# Fitting a minibinder to an NADH-dependent flavin reductase

A protein surface rich in arginine, lysine and polar amides poses an awkward chemical problem. Water already suits these groups well, so a binder that covers them has to replace the interactions it takes away. Our site, on an NADH-dependent flavin reductase from Bacillales, is such a surface, with a methionine and some glycines set among the polar side chains.

The target sequence: MDSRAFRNAMGRFATGVTVITTKIGEEIHGMTANAFMSVSLEPKLITVSIDNRANMLTKLHKSNKFAVNVLADTQQDISMHFANQAKRCEEIPFEIFHSVPIIQDALVSVVCEVEQAFEVGDHTLFIGKVIAMESNQGSPLTFYKGQYGKYEPAEYVN

The starting binder, a helical minibinder of 78 residues: SEARRKAEQMVEDFKEYRFEGEEAIEAAVLRLDYFLEDYIDDFSEAEILELIRRLAQGNPKLEAAAKALYQEVKAENQ

A model of the two together, with the target as the first chain:
């Protein structure tokens, strides 16, 4: 099984889209990711999987704090910006929330301290202890088979 | 046809990308990979090569990467 076949199979699992954000000194850093999941209710924990070659890996090790911004379906351009797919001309609408940058109007912004980090193969799983959350109204940006999408609930007929 | 409608949608979607770096090219190739997986048999080779030309929008790195992907998918289907 080669890497392309594996990657294609994994992309059949539909996800939301997140941007991971952190701050080092005065510099705000962000990275688009869909390898996010909730982990625990007590304590409140989440995880993100970061490629060991990504610049964000060293940033998270230095900052020990980050936010996961679950994007709304109106924020595809923000996802493309932090994925290096299309740089946004307009400034990214950050705000500081519990000393961590978050993206304004995301569906959910979850502020974390790094609880643990596990190097696993060519990625590192960062376990985030949730410190604060902010939610907004909207519908999610989705990602499936390499394509951004929107959420449409199932339609029921009699 | 569904295959032709999907191809036109992909061409339209690619207008929003800026293929200035490797990440954008990789995203485009990934999107094309899924398209070929579903629809390669619905098109002639000439039609696929023309689609690639349209998707690449004059970007030689993207065109080369897309053609390389196409050759790889063809070899797998033989």
């Amino acid at each position: 099984m080669d890497s392309r076949a594996f990657r294609n199979a994994m992309g059949r699992f539909a996800t939301g889209v997140t941007v991971i954000t952190t701050k080092i000194g005065e510099e705000i850093h962000g990275m688009t990711a869909n390898a996010f999941m909730s982990v625990s209710l007590e304590p409140k924990l989440i995880t993100v999987s970061i490629d060991n070659r990504a610049n964000m890996l060293t940033k998270l090790h230095k900052s020990n704090k980050f936010a996961v911004n679950v994007l709304a379906d109106t924020q595809q351009d923000i996802s493309m910006h932090f994925a290096n797919q299309a740089k946004r001309c307009e400034e990214i609408p950050f705000e500081i929330f519990h000393s961590v940058p978050i993206i304004q109007d995301a569906l959910v912004s979850v502020v974390c301290e790094v609880e643990q980090a596990f190097e696993v193969g060519d990625h590192t799983l960062f376990i985030g202890k949730v410190i604060a959350m902010e939610s907004n109204q909207g519908s999610p940006l989705t990602f499936y088979k390499g394509q951004y999408g929107k959420y449409e609930p199932a339609e029921y007929v009699n | 046809s569904e295959a032709r409608r999907k191809a036109e949608q992909m061409v339209e979607d690619f207008k929003e990308y800026r293929f200035e770096g490797e990440e954008a090219i990789e995203a485009a190739v990934l999107r094309l990979d899924y398209f070929l997986e579903d629809y390669i048999d619905d098109f002639s080779e000439a039609e696929i090569l023309e689609l690639i030309r349209r998707l690449a929008q004059g970007n030689p790195k993207l065109e080369a990467a897309a053609k390389a992907l196409y050759q790889e998918v063809k070899a797998e289907n033989q």

All structures and outcomes here are computed rather than measured, with each mutation's effect drawn from a comparison of predicted interfaces.

At the start, the binder's second helix lies against the site, with D33, E37 and D38 forming salt bridges to target R4, R12 and K145, respectively. The loop before that helix meets target M80, Q85 and A86, while the fourth helix brings more acidic side chains to target R4. Each design below adds a single mutation to the best design so far.

## E16L

The binder carrying E16L is predicted to outperform the starting design by a wide margin. The glutamate, in the first helix, only grazes target Q76, M80 and A86, whereas leucine settles against M80. A nonpolar side chain is probably a better partner for methionine than a carboxylate that prefers water. E16L is carried forward.

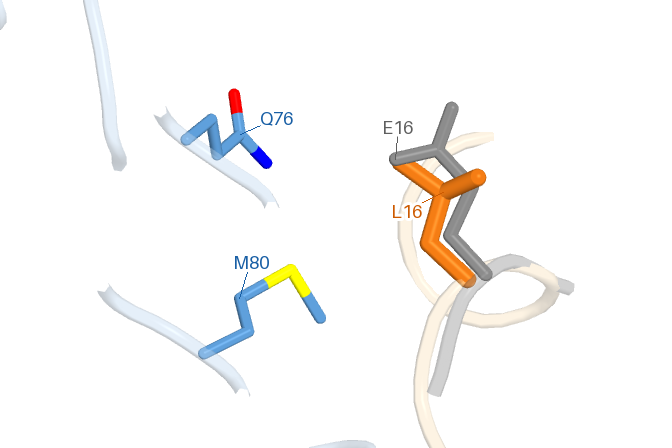
E16L near target Q76 and M80, with the old side chain in gray, the new one in orange and target residues in blue. Dashes in these pictures mark polar contacts in a single prediction; the text follows the consensus of the predictions, so the two can differ.

## Y17F

In mutant Y17F, predicted binding is greatly diminished. The loop tyrosine rests against target M80 and Q85, but with phenylalanine the binder cannot be placed reliably. Only a hydroxyl has been removed, and it has no evident hydrogen bond to the target, so the contacts do not explain the loss.

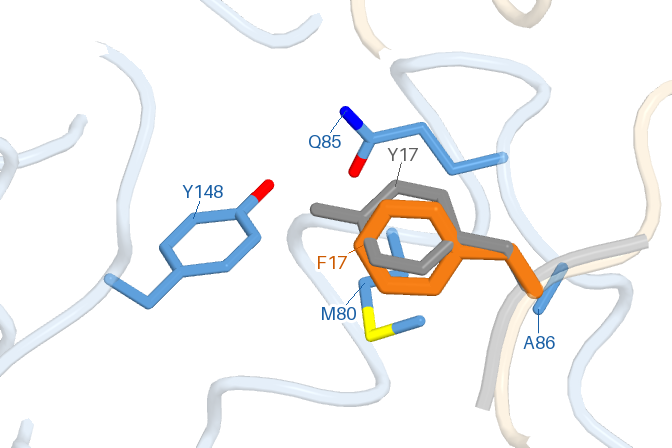
Y17F with target M80, Q85, A86 and Y148.

## D33V

If D33V were made, binding would probably be severely compromised. From the second helix, aspartate forms a salt bridge with target R4 and a hydrogen bond with target N8. Valine can make neither, and its branched shape is less suited to a helix. The variant yields no dependable bound structure.

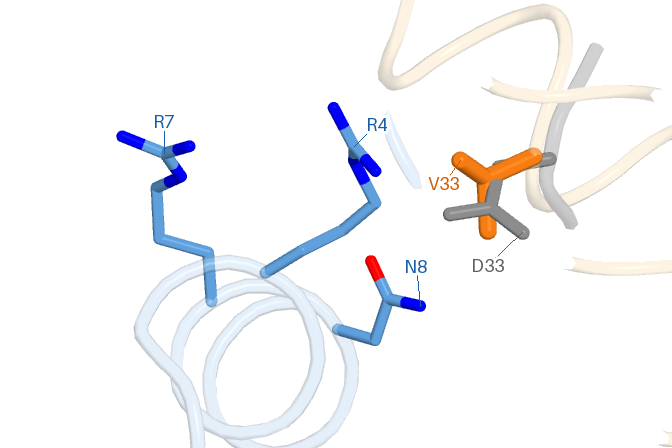
D33V with target R4, R7 and N8.

## E37F

Once E37F is made, the binder is expected to grip far more loosely than the best design so far. The second helix loses its salt bridge to target R12, and the new ring merely brushes target N8 and R12. Nearby, binder Y34 moves its hydrogen bond from the backbone of target N8 to that of R7, and binder R31 replaces L30 against target G146. Bulk seems a poor substitute for a charge pair here.

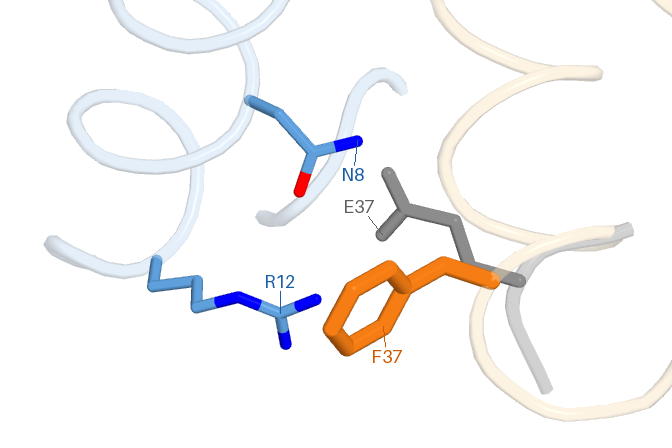
E37F with target N8 and R12.

## Q9A

Q9A appears to impair modelled binding. This first-helix glutamine only skims target Q147, and alanine makes no lasting contact. Binder R31 gains contact with target G146, but binder R18, E23 and A24 lose their packing against target A86, N84 and Q85, respectively. A peripheral residue may therefore influence how the whole binder sits.

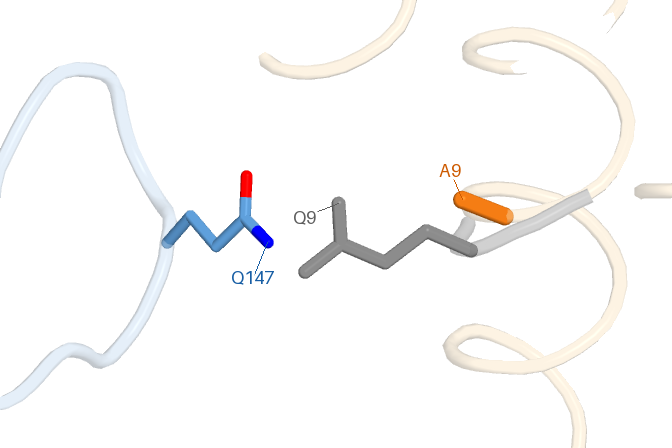
Q9A with target Q147.

## Y17N

With Y17N, the binder is predicted to fall well short of the best design so far. Asparagine hardly reaches target M80 and Q85, where tyrosine packs. Next door, binder R18 loses both its backbone hydrogen bond to target Q85 and its contact with target A86. The full tyrosine side chain likely helps hold this loop in place.

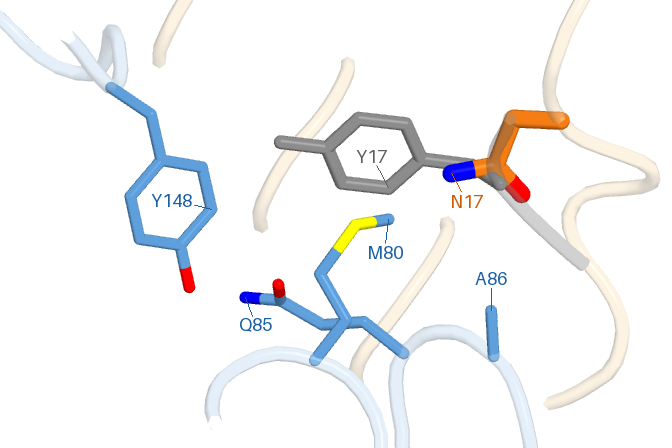
Y17N with target M80, Q85, A86 and Y148.

## D13M

For mutant D13M, computed binding drops sharply. The first-helix aspartate makes only glancing contact with target Q147, yet methionine leaves the binder's placement uncertain. So faint a contact does not account for so large an effect.

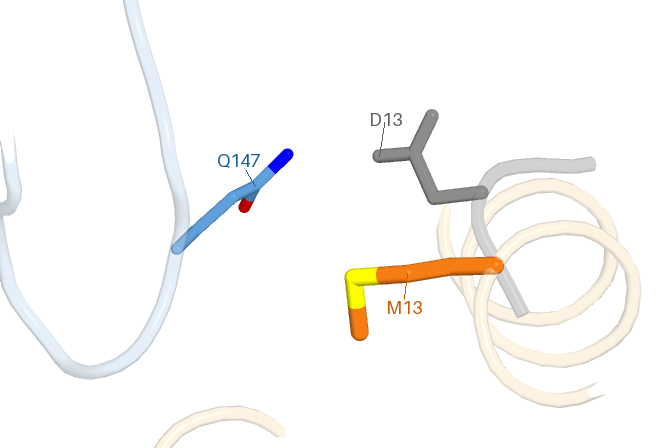
D13M with target Q147.

## R18D

If R18D were made, binding would probably improve. This loop position keeps its backbone-to-backbone hydrogen bond with target Q85 and gives up its packing against target A86. The contacts alone do not explain the gain, though shedding a positive charge may help against a site this basic. R18D joins E16L in the best design so far.

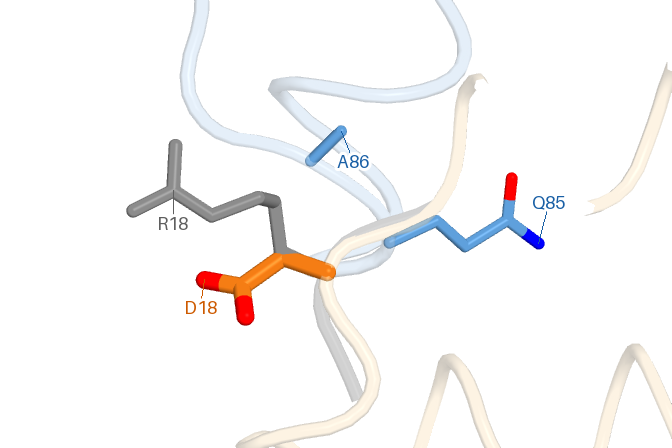
R18D with target Q85 and A86.

## D33T

With D33T in place, the binder is expected to hold the target more loosely. In the best design so far, D33 forms salt bridges to both target R4 and R7, along with its hydrogen bond to N8. Neutral threonine only grazes target R4 and N8. Binder Y34 and E37 pick up contacts with target R12 and N8, while binder Y34 and E72 lose packing on target G146 and R4. The reshuffle apparently cannot make up for the missing charge.

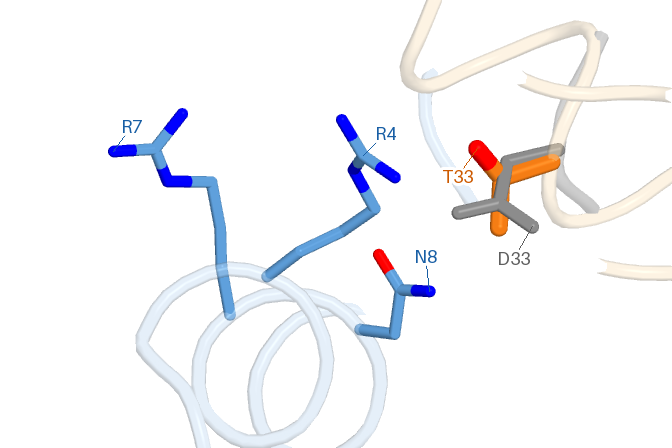
D33T with target R4, R7 and N8.

## E23I

E23I appears to impair predicted binding severely. Both side chains pack against target N84 from early in the second helix, so the contacts offer no explanation. One possibility is that a branched, greasy residue sits badly beside this polar loop of the target.

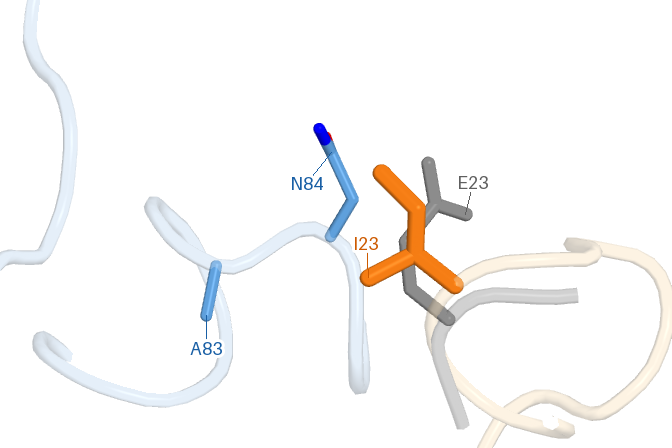
E23I with target A83 and N84.

## Y34F

The binder carrying Y34F is predicted to match the best design so far. From the second helix, phenylalanine still lies against target N8, G11 and K145, though the hydrogen bond to the N8 backbone and the contact with target G146 are gone. The hydroxyl thus looks dispensable. With no clear gain, the tyrosine stays.

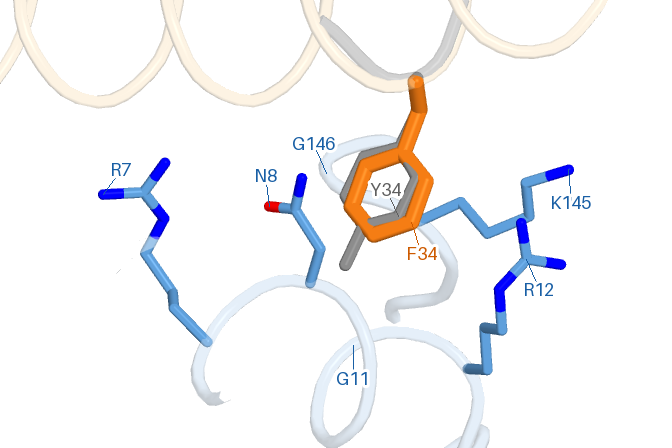
Y34F with target R7, N8, G11, R12, K145 and G146.

## L30N

In mutant L30N, computed binding is preserved. The second-helix leucine packs against target R7 and G146. Asparagine keeps only the R7 contact but adds a hydrogen bond to it, while binder Y34 loses its packing on target G11. The polar gain may roughly offset the lost packing, and the mutation is not kept.

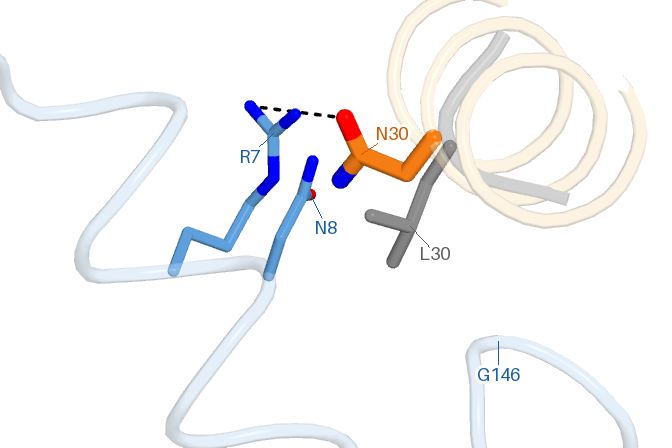
L30N with target R7, N8 and G146.

## E23S

If E23S were made, binding would probably be little changed. Serine packs against target N84, as glutamate does. The negative charge therefore seems unnecessary, which suggests that isoleucine's trouble comes from its shape or nonpolar character. The binder retains E23.

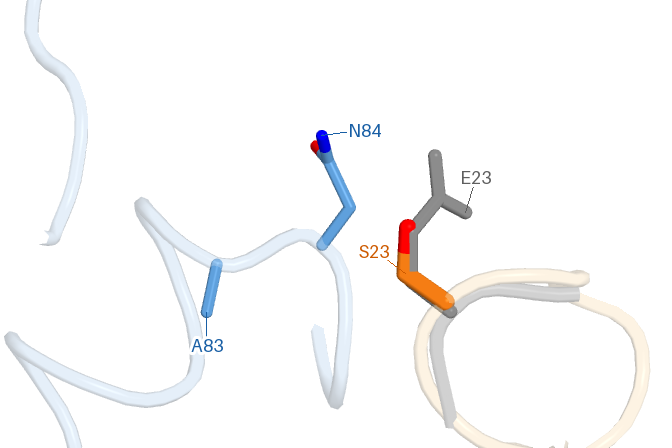
E23S with target A83 and N84.

## Y34N

Once Y34N is made, the predicted grip loosens. Asparagine still meets target K145, but loses the packing on target N8, G11 and G146 and the hydrogen bond to the N8 backbone. Set beside Y34F, this points to the aromatic ring as the useful part, plausibly because it covers the shallow surface around target G11.

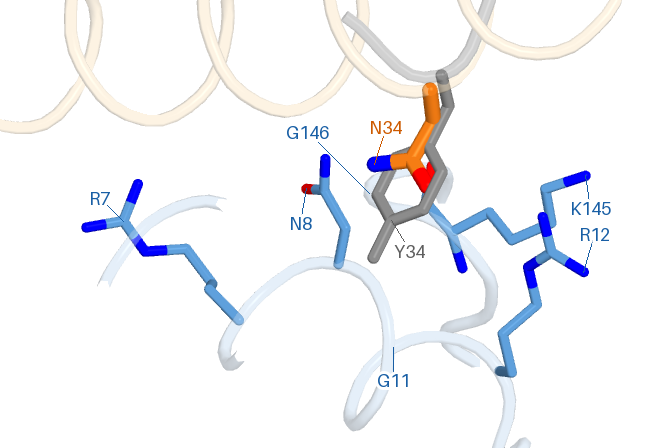
Y34N with target R7, N8, G11, R12, K145 and G146.

## D18G

D18G appears to weaken modelled binding greatly. The backbone hydrogen bond to target Q85 survives, so no lost contact accounts for the drop. Glycine allows many more backbone conformations, and may make the binder's loop costlier to fix in its bound shape.

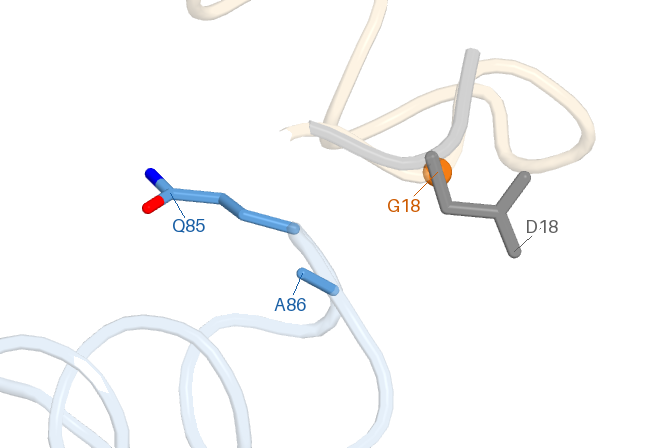
D18G with target Q85 and A86.

## D33P

Carrying D33P, the binder is predicted to lag far behind the best design so far. Proline cannot reproduce aspartate's salt bridges to target R4 and R7 or its side-chain hydrogen bond to target N8. It also lacks the backbone NH that a helix relies on, so it may distort the second helix. No trustworthy bound arrangement emerges.

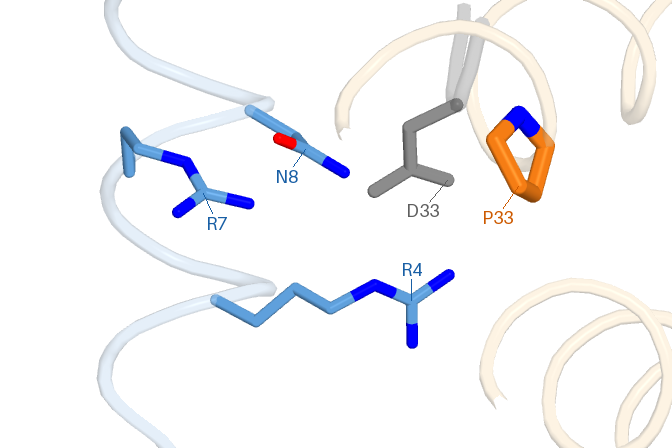
D33P, laid onto the earlier design's pose, with target R4, R7 and N8.

## K74L

For mutant K74L, predicted binding holds about level. Neither lysine nor leucine at this fourth-helix position keeps up a contact with the target, which probably explains why so different a side chain matters so little. The lysine stays.

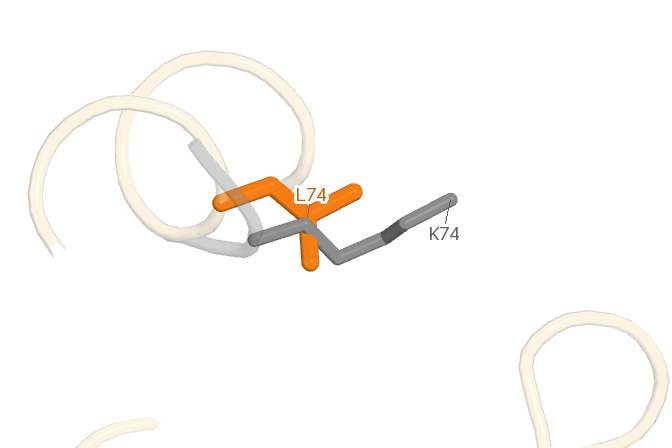
K74L, with no target residue close enough to be drawn.

## R31A

If R31A were made, binding would probably be compromised. The second-helix arginine lies against target Q147, whereas alanine scarcely reaches target K145, G146 and Q147. A new contact between binder D18 and target A86 does not compensate. Even near a basic surface, arginine can be useful, here perhaps for its length.

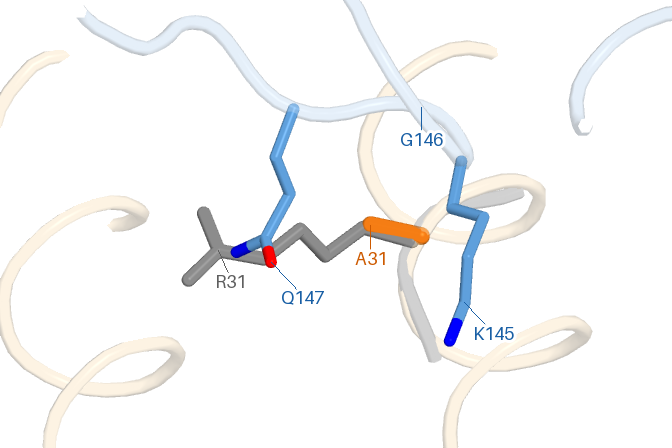
R31A with target K145, G146 and Q147.

## D18Q

Once D18Q is made, the binder is expected to grip about as tightly as the best design so far. Glutamine keeps the backbone hydrogen bond with target Q85, packs against target A86 and adds a hydrogen bond to the backbone of target K87. The extra contacts bring no clear gain, so D18 stays. Since a neutral residue does as well, R18D may owe more to removing arginine than to adding an acid.

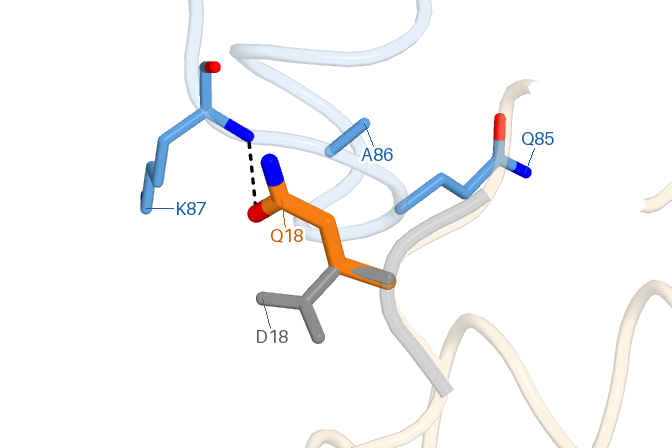
D18Q with target Q85, A86 and K87.

## The final design: E16L+R18D

The best design overall carries E16L+R18D. Its interface is confidently modelled, and it is predicted to bind far better than the starting design, with E16L providing the larger step.

The final sequence: SEARRKAEQMVEDFKLYDFEGEEAIEAAVLRLDYFLEDYIDDFSEAEILELIRRLAQGNPKLEAAAKALYQEVKAENQ

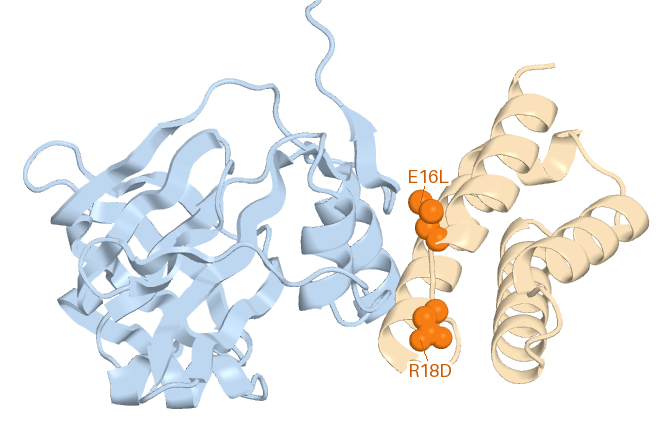
The whole final complex, with the target in pale blue, the binder in pale orange and the side chains changed by E16L+R18D as orange spheres.

## What this target wants from a binder

The predictions favor acidic side chains opposite the target's basic ones. Binder D33, paired with target R4 and R7, tolerates none of the replacements tried, and binder E37 suits target R12 far better than phenylalanine does. Binder D38 pairs with target K145, and binder E72 and E76 with target R4, though no mutation tests these.

Between the charges, the predictions favor well-placed packing: leucine at binder position 16 and tyrosine at 17 against target M80, a long side chain such as arginine at 31 against target Q147, and an aromatic ring at 34 over target N8 and G11. Binder position 18 bonds to target Q85 through its backbone and does best with aspartate or glutamine. There is also some latitude at binder position 23, which accepts glutamate or serine, and at 30, which accepts leucine or asparagine.

The changes to avoid in the binder are removing the acids at 33 and 37, shrinking 31 or 34, and placing glycine at 18 or isoleucine at 23. Even phenylalanine is a poor stand-in for Y17. The predictions also favor keeping binder Q9 and D13, a reminder that a residue with little contact is not always free to change.